Designing a minibinder against a plant PRORP repeat region

The binder covers a surface of short helices and connecting loops on its target, the pentacotripeptide-repeat region of a PRORP domain-containing protein from Pentapetalae. It is a two-helix minibinder of 73 residues. All structures, and all verdicts on whether binding rises, falls or holds, are computed rather than measured.

Target sequence: MVEGYRSNGKMEAAREVFEAMPQRNFFVWSSMISGYCKKGDVREAKFIFDRIPVRNLVNWNSLISGYAQNGFSEEALKAFGKMQAEGFEPDEVTVVSVLSACAQSGRLDVGKNIHDMLGHKRIKLSQIVLNALVDMSGHSWTVQGGS

Starting binder: SEERREGVEFVRENAKSHYRQALDSLDSRLEELEESDDDSDENRRRIRTIRRRRRTVRRDEREQLRQLRRMLR

Predicted structure:
């Protein structure tokens, strides 16, 4: 309770600074999205996201990660679809967040499609991505480097 | 004020995390392209583009942190 109150005060102070900034690049926009997501306020994070004049991959990743971290798995997957429809290519951060959402929601069909996409796109599989794939499957379904 | 200082610090810390994440992503992409056997002009153009983006991200970071610091006055 006390900890939650202090977090709200920090976000309120951060919001006032944000609104007073003469220029805001997409990293500052994402810092606000992440801040609201950390306190569980994904609705406010979405409002900030919607205000971004020109979005980039960092902004999308912050929203998707925020949804996934807060248990809004279907929203994370929907945002992932919209990101791709707008022509943004997923990166390692995107994939980790979406696989987490798949694991939470039991959407193994989406997770398998992402796994297949990694093979076709030759996205480098870091240990973080490999761990996310394992967590999603519940089995030793790992990406093999060969055919 | 103290509230303004706290707000600036919160924005700064979260923004720094995003800058690092973006720089790490660009570094990973650059490493992949530099380690490939692809000697094409297209691949060299991709490498130059990523290096330019990395410089832009670092410059944007410095300017944003400077703006945030000025707001403490």
């Amino acid at each position: 309770m006390v900890e939650g109150y202090r977090s709200n005060g920090k976000m309120e102070a951060a919001r006032e600074v944000f609104e007073a900034m003469p220029q805001r690049n997409f990293f500052v926009w994402s810092s606000m999205i992440s801040g609201y997501c950390k306190k569980g306020d994904v609705r406010e994070a979405k409002f900030i996201f919607d205000r971004i004049p020109v979005r980039n991959l960092v902004n999308w990743n912050s929203l998707i990660s925020g949804y996934a971290q807060n248990g809004f798995s279907e929203e994370a997957l929907k945002a992932f679809g919209k990101m791709q429809a707008e022509g943004f290519e997923p990166d390692e951060v995107t994939v980790v967040s979406v696989l987490s959402a798949c694991a939470q929601s039991g959407r193994l069909d989406v997770g398998k499609n992402i796994h297949d996409m990694l093979g076709h796109k030759r996205i480098k599989l870091s240990q973080i991505v490999l761990n996310a794939l394992v967590d999603m499957s519940g089995h030793s379904w790992t990406v093999q480097g060969g055919s | 004020s103290e509230e303004r200082r706290e707000g600036v610090e919160f924005v700064r810390e979260n923004a720094k995390s995003h800058y690092r994440q973006a720089l790490d992503s660009l570094d990973s992409r650059l490493e992949e392209l530099e380690e490939s056997d692809d000697d094409s002009d297209e691949n060299r153009r991709r490498i130059r583009t990523i290096r330019r983006r990395r410089r832009t991200v670092r410059r944007d970071e410095r300017e944003q942190l400077r703006q945030l610091r000025r707001m403490l006055r």

Each mutant is made from the best design so far and compared with it. All mutations are in the binder.

1. Would Ala22→Val give a better predicted binder? Result: No, a worse one. Ala22, in the first helix, rests against target Phe27, whereas the mutant cannot be placed reliably on the target. A branched side chain may be too bulky here.

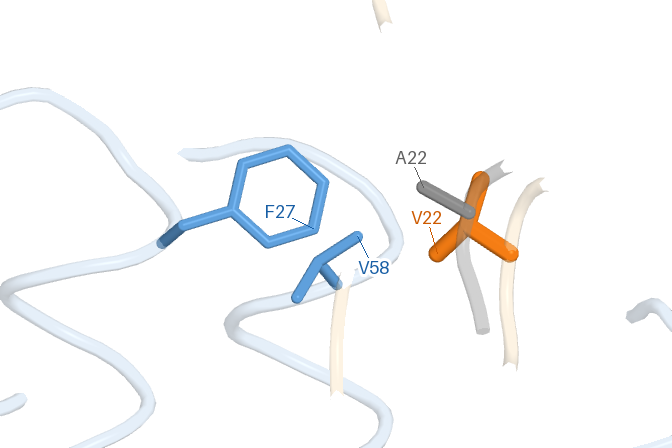
Ala22→Val near target Phe27 and Val58, with the old side chain gray, the new one orange and target residues blue. Dashes in these pictures mark polar contacts in a single prediction; a bond that most other predictions lack is treated as absent in the text.

2. Is the Phe10→Lys mutant predicted to bind worse than the best design so far? Result: Yes, worse. Phe10, in the first helix, lies against target Lys10, Met11, Ala14 and Gly35. Lysine yields no dependable complex, perhaps because its charge suits neither this largely nonpolar patch nor the target's nearby lysine.

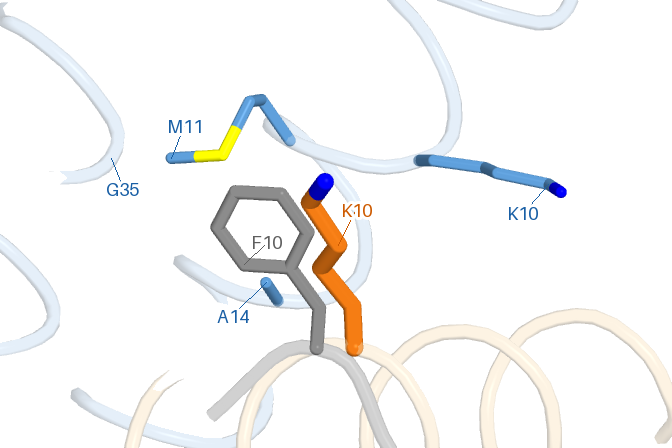
Phe10→Lys with target Lys10, Met11, Ala14 and Gly35.

3. Any predicted binding penalty from Gln64→Met? Result: None; it brings a large gain and is carried forward. This second-helix position loses a hydrogen bond to the backbone of target Gln23 but still touches target Asn25 and Val28. Methionine probably suits the nonpolar valine better. A hydrogen bond to target Asn25 also passes from binder Tyr19 to binder Asp60.

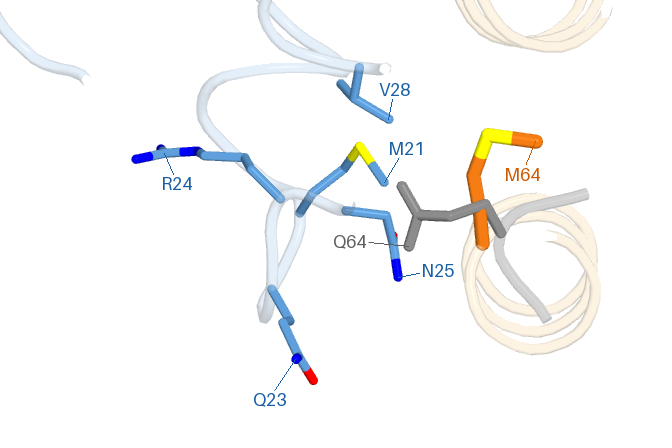
Gln64→Met with target Gln23, Asn25 and Val28.

4. Does Gln21→Tyr + Asp60→Trp favor or disfavor modelled binding? Result: It strongly disfavors it. Gln21, in the first helix, grazes target Val93, while Asp60, in the second, hydrogen-bonds to target Asn25 and the Phe26 backbone. No reliable arrangement emerges for the mutant. Either ring could cause crowding, but their effects cannot be separated.

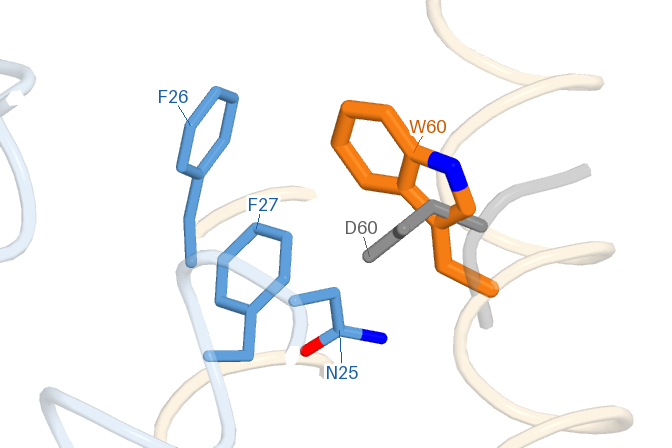
Asp60→Trp with target Asn25, Phe26 and Phe27.

5. Would Asp60→Thr improve predicted binding? Result: No, it weakens it. Threonine still touches target Asn25 but makes neither of aspartate's hydrogen bonds. The carboxylate seems better suited to this target loop.

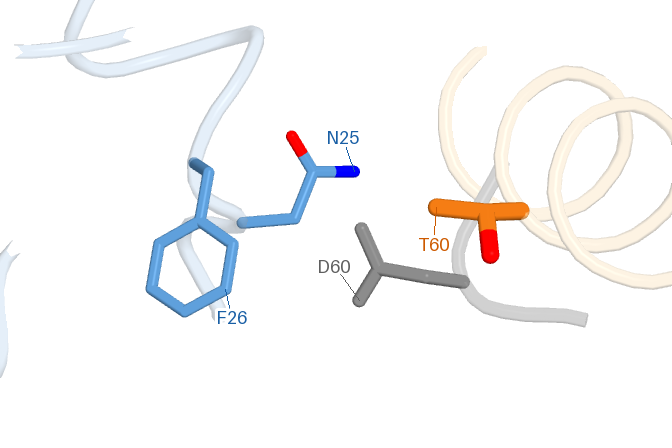
Asp60→Thr with target Asn25 and Phe26.

6. Is the Glu32→Asp mutant expected to bind worse? Result: No, about equally, and Glu32 stays. This first-helix glutamate only brushes target Arg122, and aspartate only brushes target Lys124, suggesting a peripheral position.

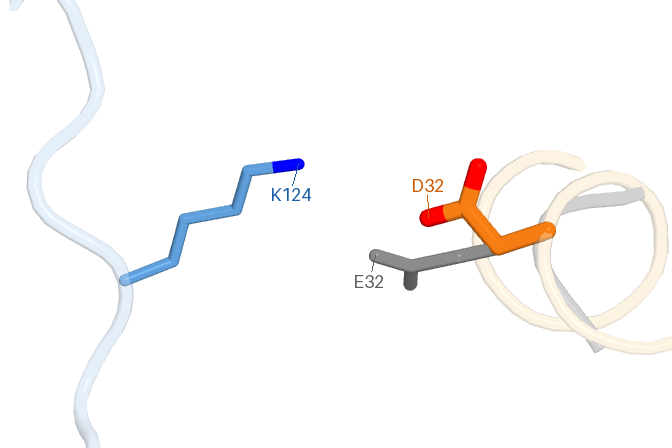
Glu32→Asp near target Lys124, with the old binder laid onto the new pose.

7. Any predicted cost from Phe10→Thr + Ala22→Ser? Result: None; the pair is an improvement and both are kept. Thr10 touches target Lys10 and Ala14, giving up the ring's contacts with target Met11 and Gly35. Ser22 stays against target Phe27, and the hydrogen bond to target Asn25 returns from binder Asp60 to binder Tyr19. Small polar residues may let the helix settle better, though neither mutation can be credited alone.

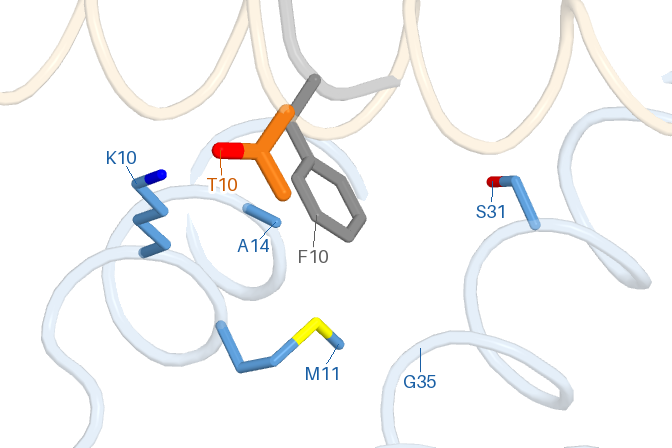
Phe10→Thr with target Lys10, Met11, Ala14 and Gly35.

8. How does Gln21→Met affect modelled binding? Result: It disfavors it. Both side chains touch target Val93, and binder Glu32 loses a contact with target Lys124. These small differences do not explain the decline.

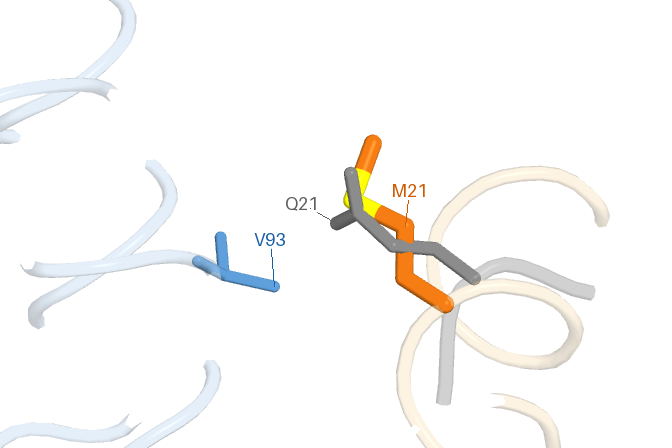
Gln21→Met with target Val93.

9. Would His18→Val make a better predicted binder? Result: No, a far worse one. His18, in the first helix, touches target Phe27 and hydrogen-bonds to target Ser34 and the Ser30 backbone. Valine merely touches target Ser30, and binder Asn14 and Tyr19 lose their hydrogen bonds too. Histidine's polar ring probably anchors this stretch.

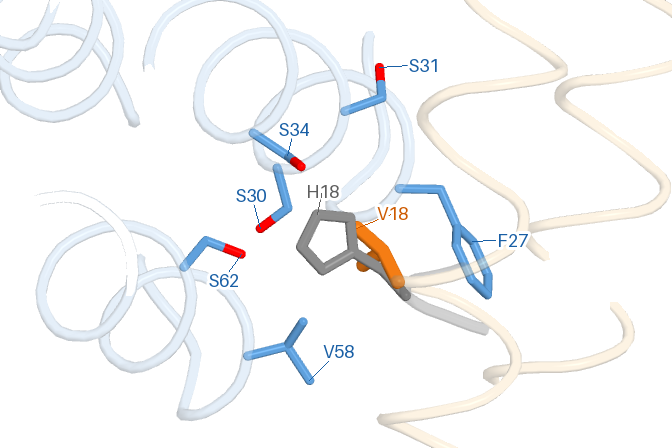
His18→Val with target Phe27, Ser30 and Ser34.

10. Is the Gly7→Arg mutant predicted to bind worse? Result: Yes, far worse. Gly7, early in the first helix, lightly contacts target Ala13, Ala14 and Val17. With arginine, no convincing complex forms. The helices probably pass too closely for a long side chain.

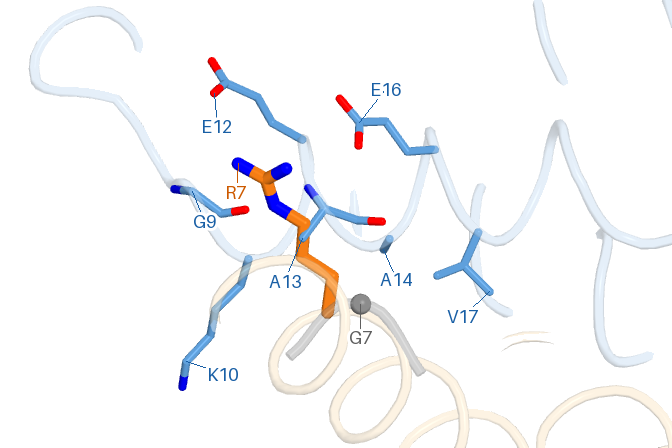
Gly7→Arg near target Ala13, Ala14 and Val17, with the mutant laid onto the earlier design's pose.

11. Any predicted penalty from Asn14→Tyr + Ser28→Arg? Result: Yes, a penalty. Both sit in the first helix. Tyr14 spreads across target Ser31, Ser34, Gly35 and Lys38 but lacks asparagine's hydrogen bond to the target Ser31 backbone. Arg28 forms a salt bridge with target Glu92, where serine had no lasting contact. The lost hydrogen bond may outweigh these additions, but either mutation could be responsible.

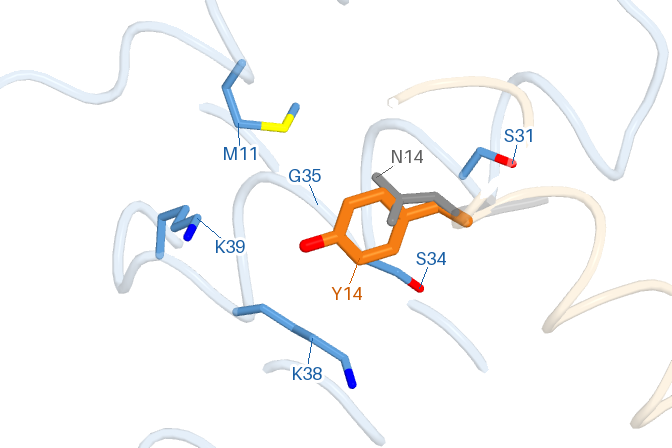
Asn14→Tyr with target Ser31, Ser34, Gly35 and Lys38.

12. Does Thr10→Val favor or disfavor computed binding? Result: It disfavors it. Valine keeps the contact with target Ala14 but loses target Lys10, although binder Asn14 gains a hydrogen bond to target Lys38. Since the two side chains are similar in shape, threonine's hydroxyl may matter, despite showing no hydrogen bond to the target.

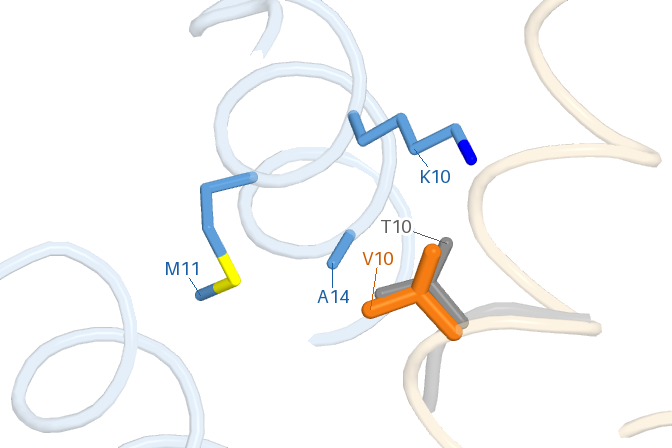
Thr10→Val with target Lys10, Met11 and Ala14.

13. Would Tyr19→Ile give a better predicted binder? Result: Yes, and it is carried forward. This first-helix position gives up its hydrogen bond to target Asn25 but stays against target Phe27, which binder Ala15 now also touches. A compact nonpolar side chain may let the helix fit more closely around that ring.

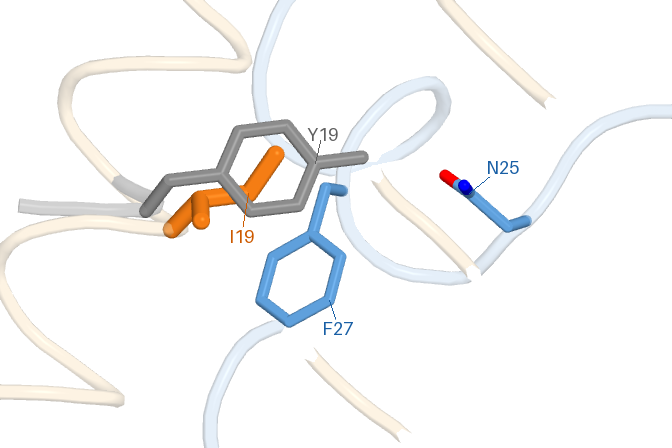
Tyr19→Ile with target Asn25 and Phe27.

14. Is the Arg12→Ile + His18→Phe mutant expected to bind worse? Result: Yes, far worse. Position 12, in the first helix, has no persistent target contact with either residue. Phe18 reaches target Phe27, Ser30, Ser34, Val58 and Ser62 but makes neither of histidine's hydrogen bonds. Their loss is the likely cause, as with valine, though Ile12 may contribute.

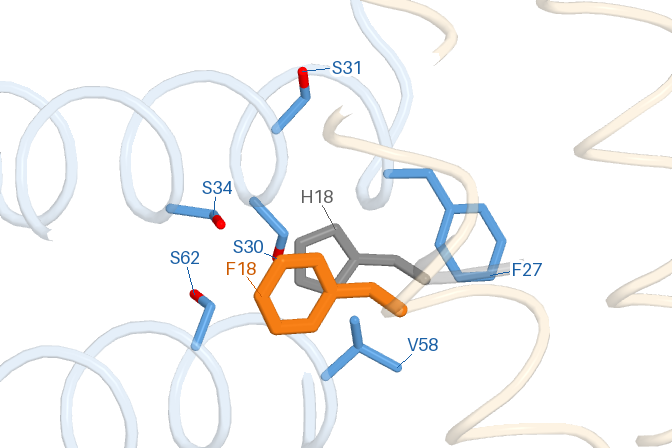
His18→Phe with target Phe27, Ser30, Ser34, Val58 and Ser62.

15. Any predicted penalty from Val8→Ile? Result: None, and no bonus either, so Val8 stays. Both residues meet target Val17 from the first helix, and the extra carbon appears to add little.

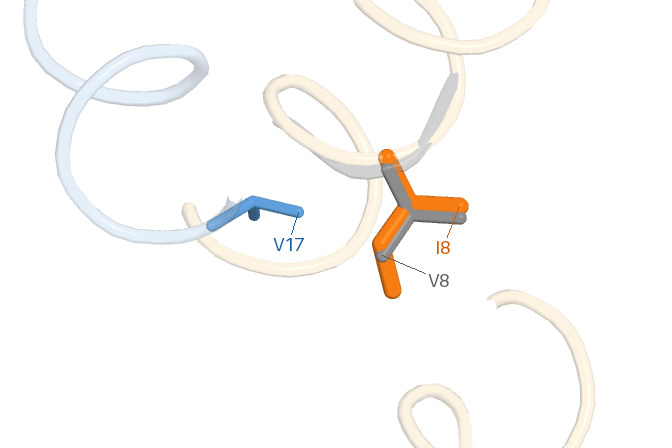
Val8→Ile with target Val17.

16. Does Glu6→Leu favor or disfavor modelled binding? Result: It does neither, and Glu6 stays. Near the start of the first helix, leucine keeps glutamate's contact with target Lys10 and adds target Ala13. The negative charge seems dispensable.

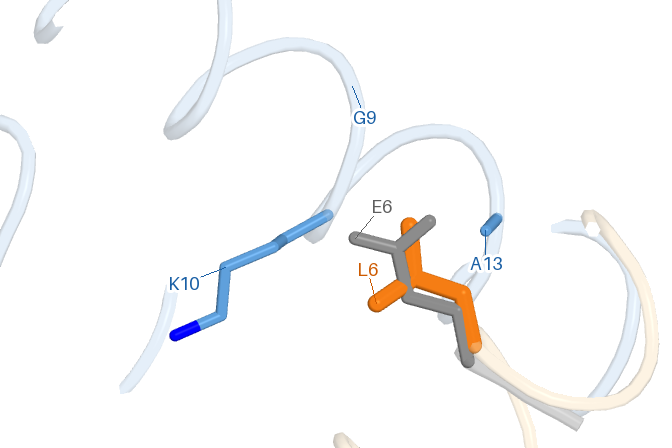
Glu6→Leu with target Lys10 and Ala13.

17. Would Glu32→Lys improve predicted binding? Result: No, it is about equivalent and is not kept. Glu32 has no consistent target contact at this stage, while lysine touches target Lys124. Tolerance of a charge reversal again suggests a peripheral position.

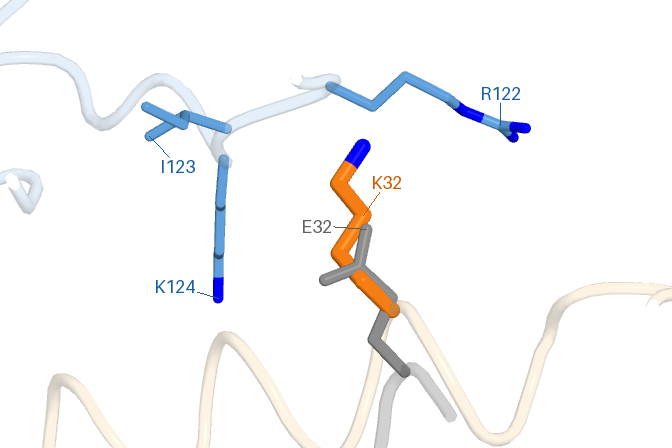
Glu32→Lys with target Arg122, Ile123 and Lys124.

18. Is the Glu6→His mutant predicted to bind worse? Result: No, about the same, and Glu6 stays. Histidine loses the contact with target Lys10 and finds no stable replacement, so that contact probably contributes little.

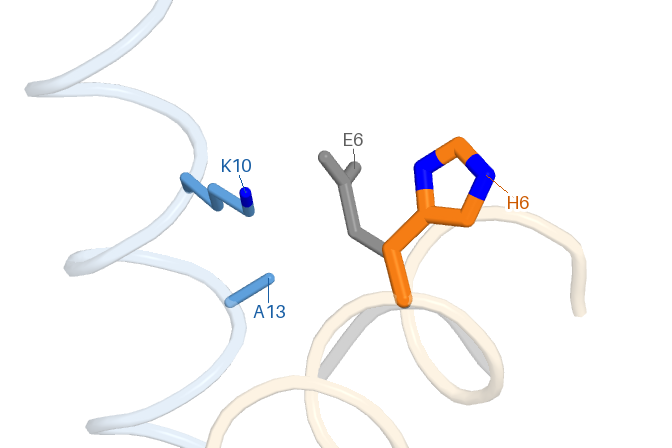
Glu6→His with target Lys10 and Ala13.

The best design overall is mutant 13, carrying Phe10→Thr + Tyr19→Ile + Ala22→Ser + Gln64→Met. It is predicted to bind far better than the starting design, with a confidently modelled interface.

Final binder: SEERREGVETVRENAKSHIRQSLDSLDSRLEELEESDDDSDENRRRIRTIRRRRRTVRRDEREMLRQLRRMLR

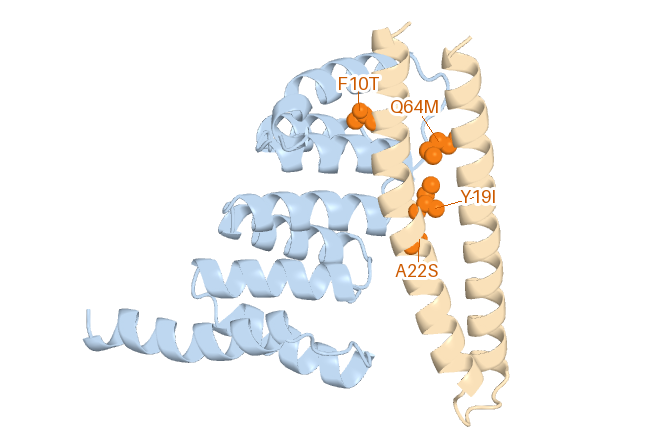
The final complex, with the target pale blue, the binder pale orange and side chains that differ from the start as orange spheres.

For this target, the predictions favor nonpolar packing around a few well-placed hydrogen bonds. Binder Ala15, Ile19, Ser22 and Val57 surround target Phe27, with isoleucine preferred to tyrosine at 19 and a small residue at 22. Methionine at binder position 64 covers target Val28, while binder Val8, Val11, Leu68 and Met71 cover the patch running from target Ala14 to Met21.

On the binder's polar side, the predictions favor His18, which hydrogen-bonds to target Ser30 and Ser34, along with Asp60, Gln21 and probably Asn14. Where the binder passes target Ala14, they favor glycine at 7 and threonine, tested alongside Ser22, at 10. Binder positions 6 and 32 tolerate varied side chains, and 8 accepts valine or isoleucine.

The predictions argue against long, positively charged residues at binder positions 7 and 10, valine at 10 or 22, and replacing His18 with a nonpolar residue. They also give no reason to add large rings simply to touch more of the target.